Scientist: What surface does this nanobody cover on its target, a DUF6894 domain-containing protein from Rhizobium?

Target: MVMTRFYFHIRHGDQVERDLEGIEFPSVQAAEQEALKAAREMVAELVMQGQRIQDKIFEIDDEDGNRVLAVPFLSTVID

Starting nanobody: QVQLQESGGGLVQAGGSLRLSCAASGNISSVFGFGWYRQAPGKEREFVAAIYAGGYTNYADSVKGRFTISRDNAKNTVYLQMNSLKPEDTAVYYCASRSGRYWGQGTQVTVSS

The predicted pose of the binder on its target:
């Protein structure tokens, strides 16, 4: 099975929290599904704590540093 | 700011079990993932296990099948269940965010034969 490592960086405005270790997935589609699940959970935690949903984005890079996905946290609640 | 505090370390005989806890506080909702790392005397720190928002987990090969990472969102706590412990698991165990920005102070685990 061929696995690729993806780095799930989180942007909030001008600040980026970098993912130093990454996560291996067999495809970009699998990484996207994890990003969606993670964003939903993180947003749900904010709601449960009575906090405003932050305008954050997963910016997902491959091992070469190429941006392969962007998943805004707000996209998990607007649809 | 996220603060991390480990607990649950101690002395245990080989073949035994121990459960580590990592209590997280502060702005926990900003943290995508948490990991456990360990460092034995005279060795480099090594990755043990990680858990992410969304439920994905990952393990070092040396602990697969013996260790289980889990998370209790209501308590903002991450756990490491360590079964079938071996003397080579002896180390200081650290909890950290996946970004590496936040680290606990460590808890000693000693496995005797």
């Amino acid at each position: 099975m061929v696995m690729t490592r993806f780095y799930f960086h989180i942007r909030h405005g001008d600040q980026v929290e970098r993912d130093l270790e990454g996560i291996e997935f067999p495809s970009v589609q699998a990484a996207e599904q994890e990003a969606l699940k993670a964003a939903r959970e993180m947003v749900a935690e904010l709601v449960m704590q009575g906090q405003r949903i932050q305008d954050k984005i997963f910016e997902i890079d491959d091992e070469d540093g190429n941006r392969v996905l962007a998943v805004p946290f707000l996209s998990t609640v607007i649809d | 700011q996220v603060q991390l505090q480990e607990s649950g370390g101690g002395l245990v005989q080989a073949g035994g079990s121990l459960r580590l806890s990592c209590a997280a506080s502060g702005n926990i909702s900003s943290v995508f993932g948490f990991g456990w790392y360990r460092q034995a005397p005279g060795k480099e720190r090594e990755f043990v296990a990680a858990i992410y928002a969304g439920g994905y987990t990952n393990y070092a090969d040396s602990v697969k099948g013996r260790f289980t990472i889990s998370r209790d969102n209501a308590k903002n706590t991450v756990y490491l269940q360590m079964n079938s412990l071996k003397p080579e698991d002896t180390a200081v165990y650290y909890c950290a965010s996946r970004s590496g920005r936040y680290w606990g102070q460590g808890t000693q685990v000693t496995v005797s034969s």

Colleague: It covers a helix face and the neighbouring strands and loop, where hydrophobic residues are bordered by acidic ones. Binder Phe32, in CDR1, sits among target Phe8, Ile23, Ala38, Met42 and Phe58. CDR2 lies along the helix and target Ile23, while CDR3 meets target Glu17 and Glu21, and framework Tyr37 hydrogen-bonds to Glu21. Numbering is sequential along each chain. Every structure and outcome here is computed, not measured.

Scientist: The first variant combines Ser30Val, Tyr56Trp and Arg101Val, one mutation per CDR. How does it fare?

Colleague: It is far inferior by the score, with no reliable binding pose. Originally, binder Tyr56 lies against target Ile23 and Phe25 and hydrogen-bonds to the Glu24 backbone, while Ser30 and Arg101 only graze the target. Tryptophan may fit poorly, but the mutations cannot be separated.

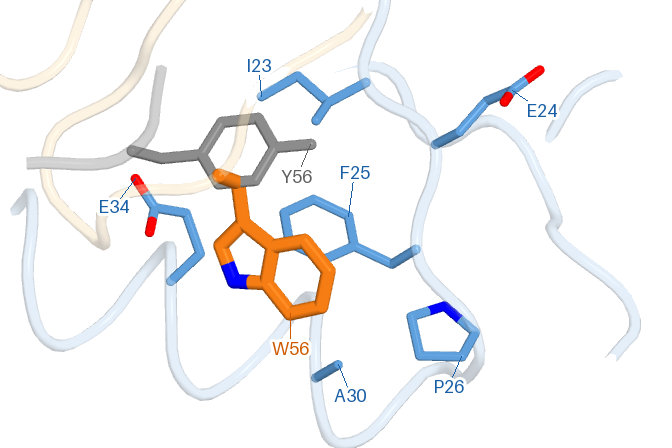
Tyr56Trp near target Ile23, Glu24 and Phe25, with the old side chain gray, the new one orange and target residues blue. Dashes in these pictures mark polar contacts in a single prediction; the text goes by what most predictions agree on, which may be fewer bonds.

Scientist: What about Ser30Gly with Phe32Thr in CDR1?

Colleague: These are expected to hurt badly, and the model cannot place the binder with confidence. A small, polar threonine probably cannot fill the hydrophobic pocket that Phe32 occupies, though glycine may also loosen the loop.

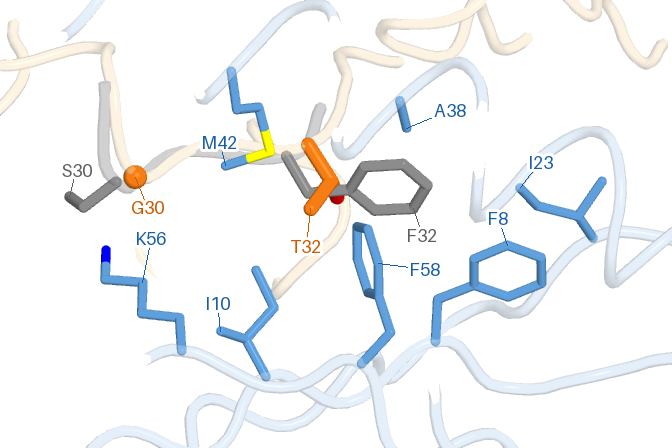
Phe32Thr and Ser30Gly with target Phe8, Ile23, Met42 and Phe58.

Scientist: And Gly54Ser in CDR2 with Arg101Tyr in CDR3?

Colleague: Much inferior by the score, again without a trustworthy pose. Binder Gly54 hydrogen-bonds through its backbone to target Glu41. A side chain might disturb that close approach, but Arg101Tyr could also be responsible.

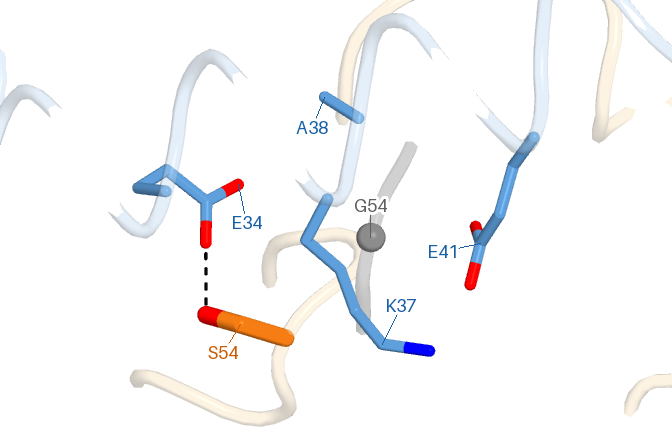
Gly54Ser beside target Lys37, Ala38 and Glu41.

Scientist: What does Ala53Gly do alone?

Colleague: It is expected to hurt greatly, leaving no dependable pose. The methyl of binder Ala53 nestles against target Ala38, Glu41 and Met42. Removing it presumably costs a snug fit and makes CDR2 more flexible.

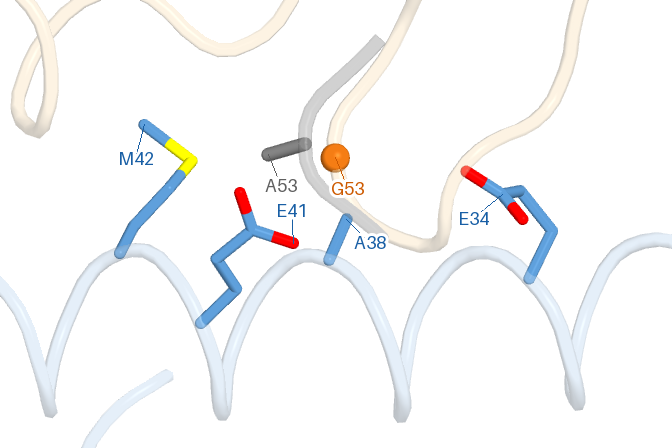
Ala53Gly, laid onto the earlier design's pose, near target Ala38, Glu41 and Met42.

Scientist: How do Ser29Ala and Arg101Lys compare?

Colleague: The pair is superior by the score and becomes the working design. Binder Ser29 rests on target Leu46, whereas Ala29 rests on Glu45, and binder Asn27 gains a hydrogen bond to target Gln51. Lys101 makes no consistent contact. A methyl may suit this helix surface, though neither mutation is isolated.

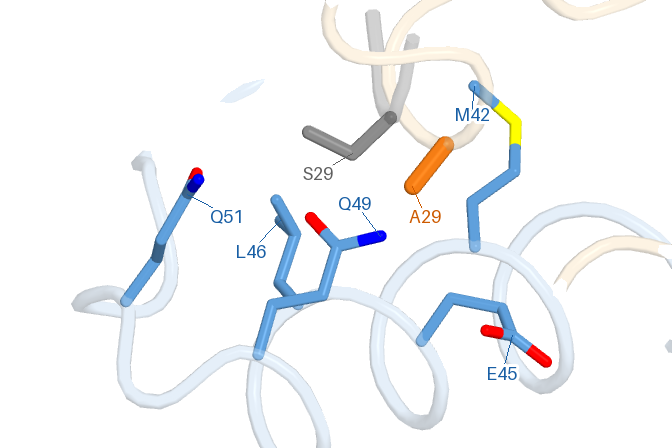
Ser29Ala near target Glu45, Leu46 and Gln51.

Scientist: From that design, what happens with Tyr56Ala?

Colleague: It is expected to hurt. The tyrosine now contacts target Ile23 and Glu34, and alanine keeps only Glu34. Binder Phe32 also loses Ile23, and Asn27 its hydrogen bond. New bonds from binder Tyr52 and Asn58 to the target Gly22 backbone apparently do not compensate in this setting.

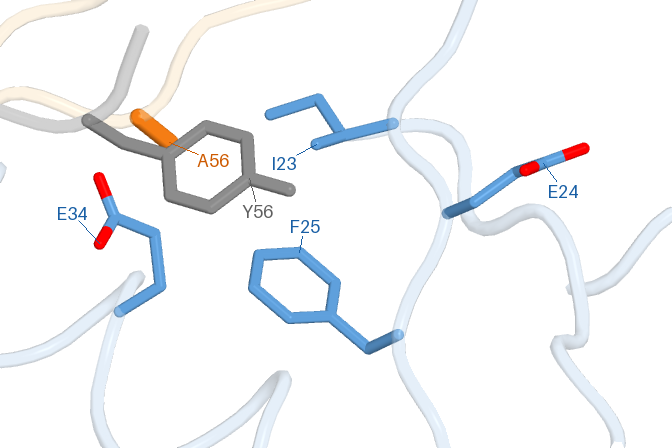
Tyr56Ala with target Ile23, Phe25 and Glu34.

Scientist: Suppose Tyr56Leu comes with Asn27Phe in CDR1?

Colleague: That is far inferior by the score. Binder Leu56 covers target Ile23, Phe25 and Glu34, while Phe27 trades the Gln51 hydrogen bond for packing against target Gln49 and Gln51. Binder Arg98 even gains a salt bridge to target Asp19. These contacts do not explain so large a drop.

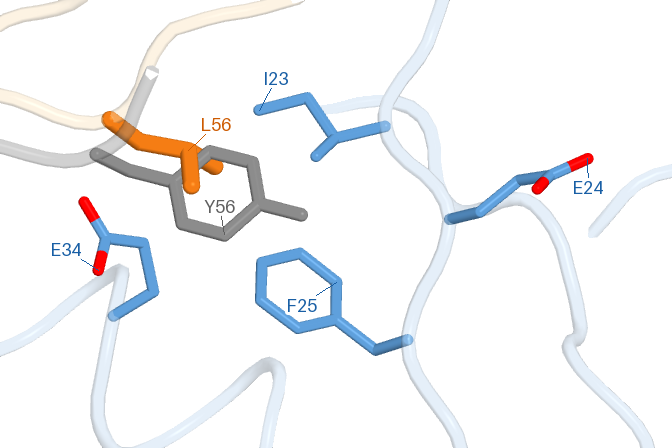
Tyr56Leu with target Ile23, Phe25 and Glu34.

Scientist: What of Phe32Val, Tyr52Lys and Ser99Lys together?

Colleague: They are expected to hurt severely, and no credible pose emerges. Valine shrinks the pocket residue, while lysines replace binder Tyr52, which lies on target Ile23, and Ser99, which hydrogen-bonds to target Glu17. Lost hydrophobic packing is a plausible cause.

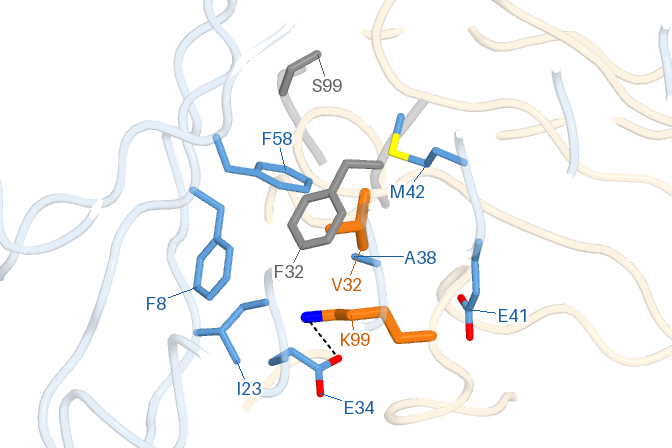
Phe32Val and Ser99Lys with target Phe8, Ile23, Met42 and Phe58.

Scientist: And Tyr52Pro with Arg98Ile?

Colleague: By the score this is much inferior, with the binder's placement uncertain. It removes the ring over target Ile23 and the arginine against target Glu21. Proline may also distort the start of CDR2.

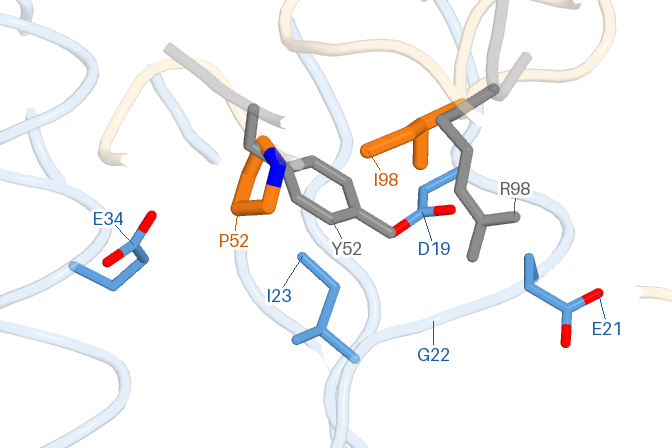
Arg98Ile and Tyr52Pro near target Glu21, Gly22 and Ile23.

Scientist: How about changing both CDR2 tyrosines, with Tyr52His and Tyr56Arg?

Colleague: The variant is inferior by the score. Binder His52 keeps target Ile23. Arg56 gives up Ile23 but reaches target Phe25 and forms a salt bridge with Glu34, while binder Asn27 loses its hydrogen bond. An exposed charge pair may not repay the weaker cover of Ile23.

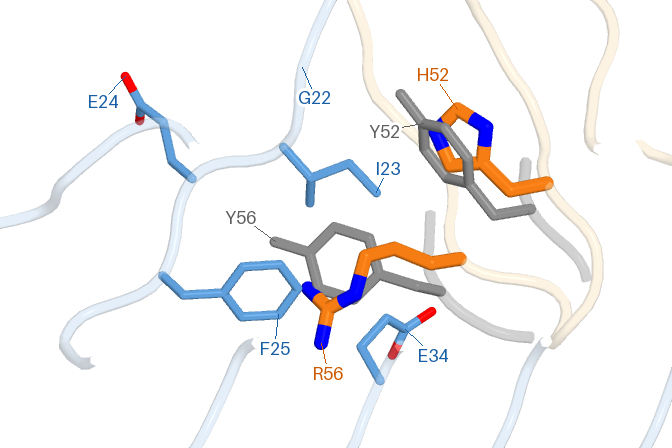
Tyr56Arg and Tyr52His with target Ile23, Phe25 and Glu34.

Scientist: What comes of Phe32Val with Tyr56Pro?

Colleague: It is expected to hurt a great deal, and the pose becomes unreliable. Both original rings contact target Ile23. Valine probably underfills the pocket, and proline could strain CDR2.

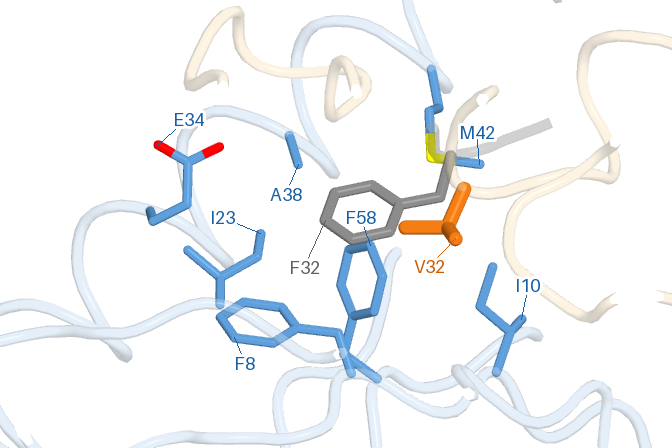
Phe32Val among target Phe8, Ile23, Met42 and Phe58.

Scientist: Then what about a larger ring, Phe32Trp?

Colleague: That is inferior by the score. Binder Trp32 stays in the pocket and adds target Ile10 and Asp19, but loses Ala38. Binder Asn27 and Asn73 also let go of target Gln51 and Glu45. The extra bulk seems to change how the binder sits against the helix.

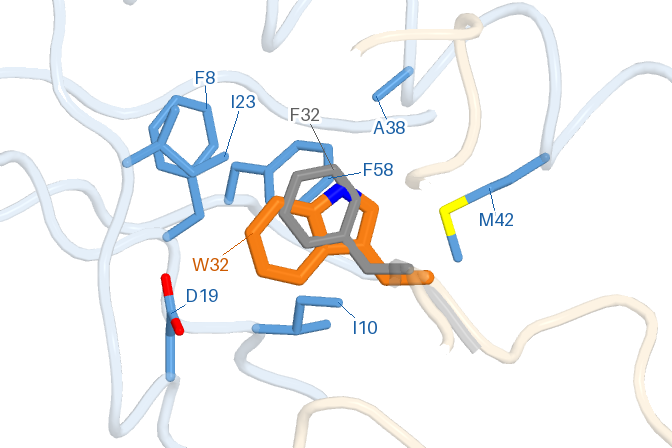
Phe32Trp among target Phe8, Ile10, Asp19 and Ala38.

Scientist: What do Ala53Phe and Gly54Lys do in CDR2?

Colleague: They are expected to hurt heavily, with no convincing pose. The two small original residues sit tight against the target helix around Glu41, so large replacements probably crowd it.

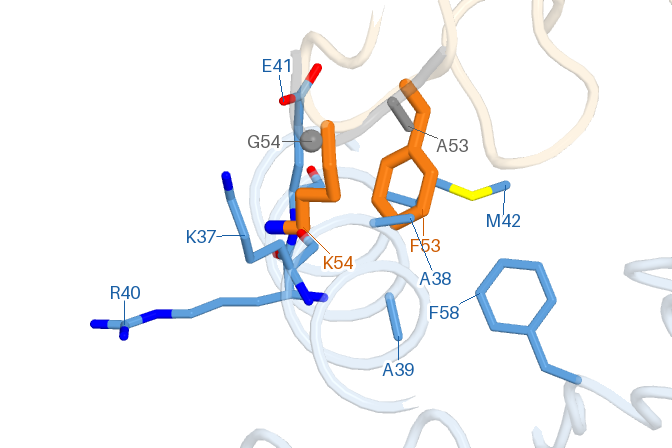
Ala53Phe and Gly54Lys, laid onto the earlier design's pose, by target Ala38, Glu41 and Met42.

Scientist: And Ala53Lys, Gly54Tyr and Arg98Tyr?

Colleague: Far inferior by the score, despite new contacts. Binder Lys53 leaves target Ala38 and forms a salt bridge with Glu45. Tyr54 exchanges the Glu41 bond for one to the target Lys37 backbone, and Tyr98 bonds to the backbone at target Phe8 and Leu20. But binder Phe32 loses target Met42, suggesting that bulk unseats it.

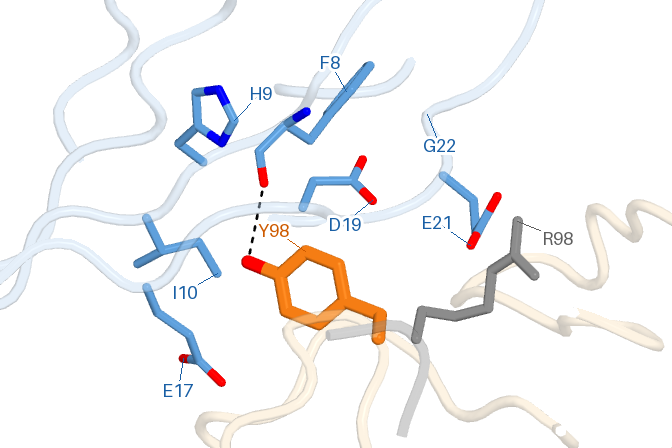
Arg98Tyr near target Phe8, Asp19 and Glu21.

Scientist: How does Gly54Ala with Ser99Arg fare?

Colleague: It is expected to hurt. Binder Arg99 replaces a hydrogen bond to target Glu17 with a salt bridge, and the backbone at binder position 54 switches from target Glu41 to Glu34. The pose shifts, with binder Phe32 losing target Ile23 and Ala53 losing Met42. That lost packing may outweigh the charge pair.

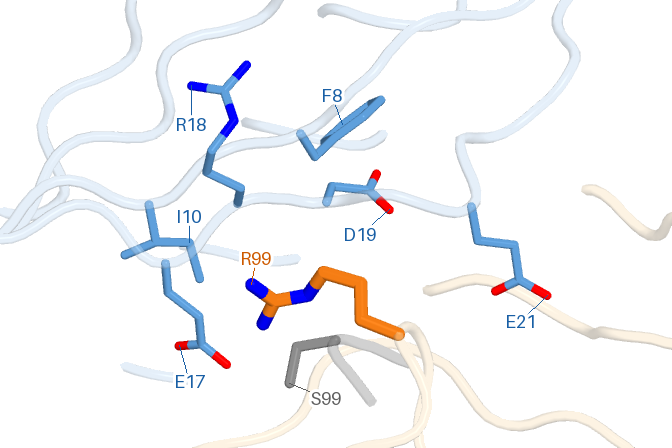
Ser99Arg near target Ile10, Glu17 and Asp19.

Scientist: What about Arg98Ser alone, in CDR3?

Colleague: This is expected to help, and it becomes the working design. Binder Arg98 lies against target Glu21, whereas Ser98 forms a backbone-to-backbone hydrogen bond with target Leu20. Framework Phe47 now meets Glu21, and binder Tyr56 regains the Glu24 backbone, though Asn27 loses its bond. Tyr98 also bonds to Leu20, so serine's advantage may be allowing that approach without bulk.

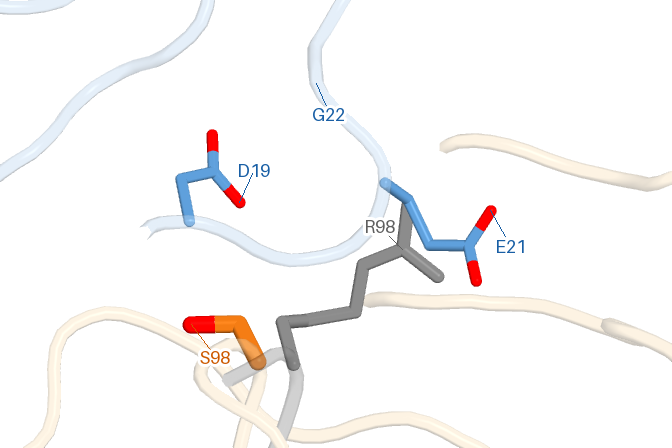
Arg98Ser near target Asp19, Glu21 and Gly22.

Scientist: On that background, what do Asn27Asp and Tyr56Ala give?

Colleague: A variant superior by the score, and a new working design. Binder Asn27 only brushes target Gln51, and Asp27 makes no lasting contact. Ala56 loses tyrosine's Glu24 bond but keeps target Ile23 and Phe25 and adds Glu34, to which the backbones of binder Ala56 and Gly54 now bond, Gly54 leaving Glu41. Tyr56Ala is expected to hurt in its earlier setting, so the difference presumably involves Ser98, Asp27 or both.

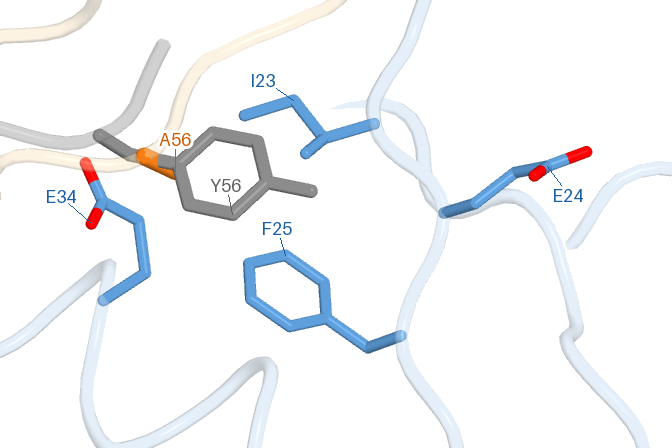
Tyr56Ala beside target Ile23, Phe25 and Glu34.

Scientist: What about Val31Ile and Phe34Met in CDR1, with Thr57Ile in CDR2?

Colleague: They are expected to help, and all carry into the working design. Binder Ile31, like valine, just grazes target Met42, position 34 stays out of steady contact, and Ile57 loses threonine's faint touch on target Ile23. Binder Phe32, however, gains target Ile10. The effect may be indirect, through loop shape, and no single mutation can be credited.

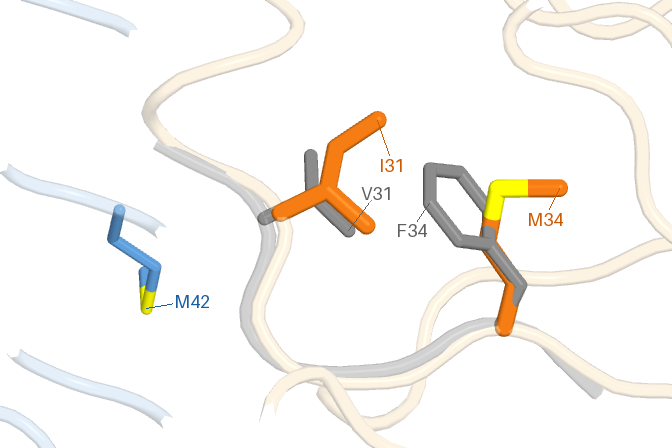
Val31Ile and Phe34Met with target Met42.

Scientist: And Phe32Gly with Ala56Ser?

Colleague: Far inferior by the score, with no reliable pose. Glycine would empty the pocket, and serine puts a hydroxyl where binder Ala56 meets target Ile23 and Phe25. The missing ring is the likelier cause, though it is not isolated.

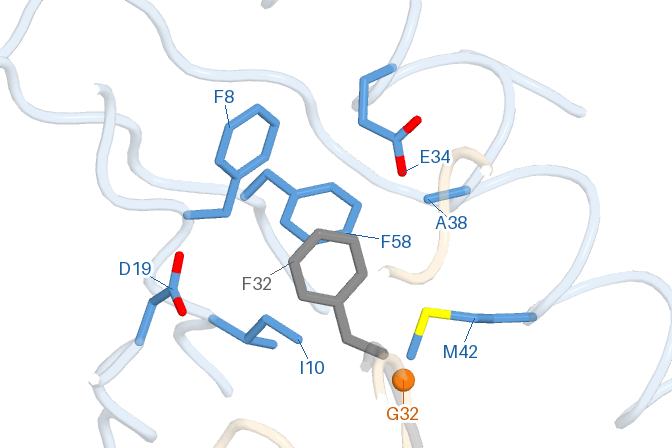
Phe32Gly, laid onto the earlier design's pose, among target Phe8, Ile10, Met42 and Phe58.

Scientist: Which design is best overall?

Colleague: The one carrying Asn27Asp, Ser29Ala, Val31Ile, Phe34Met, Tyr56Ala, Thr57Ile, Arg98Ser and Arg101Lys. It is far superior to the start by the score, and its interface is predicted with confidence.

Final nanobody: QVQLQESGGGLVQAGGSLRLSCAASGDIASIFGMGWYRQAPGKEREFVAAIYAGGAINYADSVKGRFTISRDNAKNTVYLQMNSLKPEDTAVYYCASSSGKYWGQGTQVTVSS

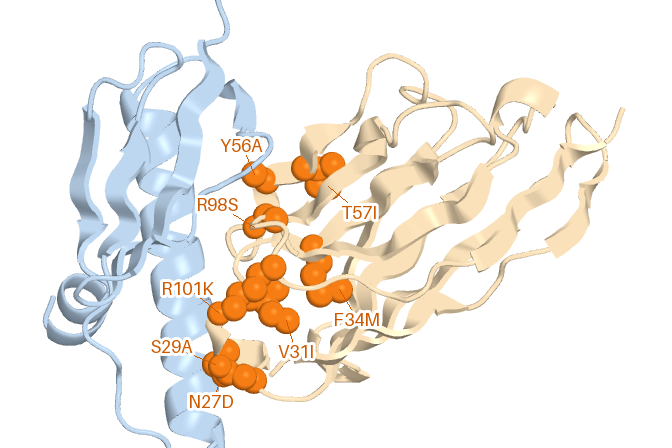
The final complex, with the target pale blue, the binder pale orange and side chains that differ from the start as orange spheres.

Scientist: So what does this target want from a binder?

Colleague: The predictions favor phenylalanine at binder position 32, filling the pocket of target Phe8, Ile10, Ile23, Ala38, Met42 and Phe58. They favor a compact CDR2 tip, with Ala53 against target Ala38 and the backbones of Gly54, Gly55 and Ala56 bonding to target Glu34, although alanine at 56 depends on its setting. Binder Tyr52 covers target Ile23, while binder Ile28 and Ala29 rest on the helix around Glu45.

On the other side, they favor a small serine at binder position 98, pairing backbones with target Leu20. Framework Tyr37 and Phe47 hold target Glu21, binder Asn58 bonds to the target Gly22 backbone, and binder Lys101 forms a salt bridge with target Glu17.

The predictions argue against resizing binder Phe32, removing the Ala53 methyl, enlarging positions 53 and 54, or putting proline in CDR2, though several of those changes appear only in combination. They also discourage adding salt bridges at the expense of hydrophobic packing.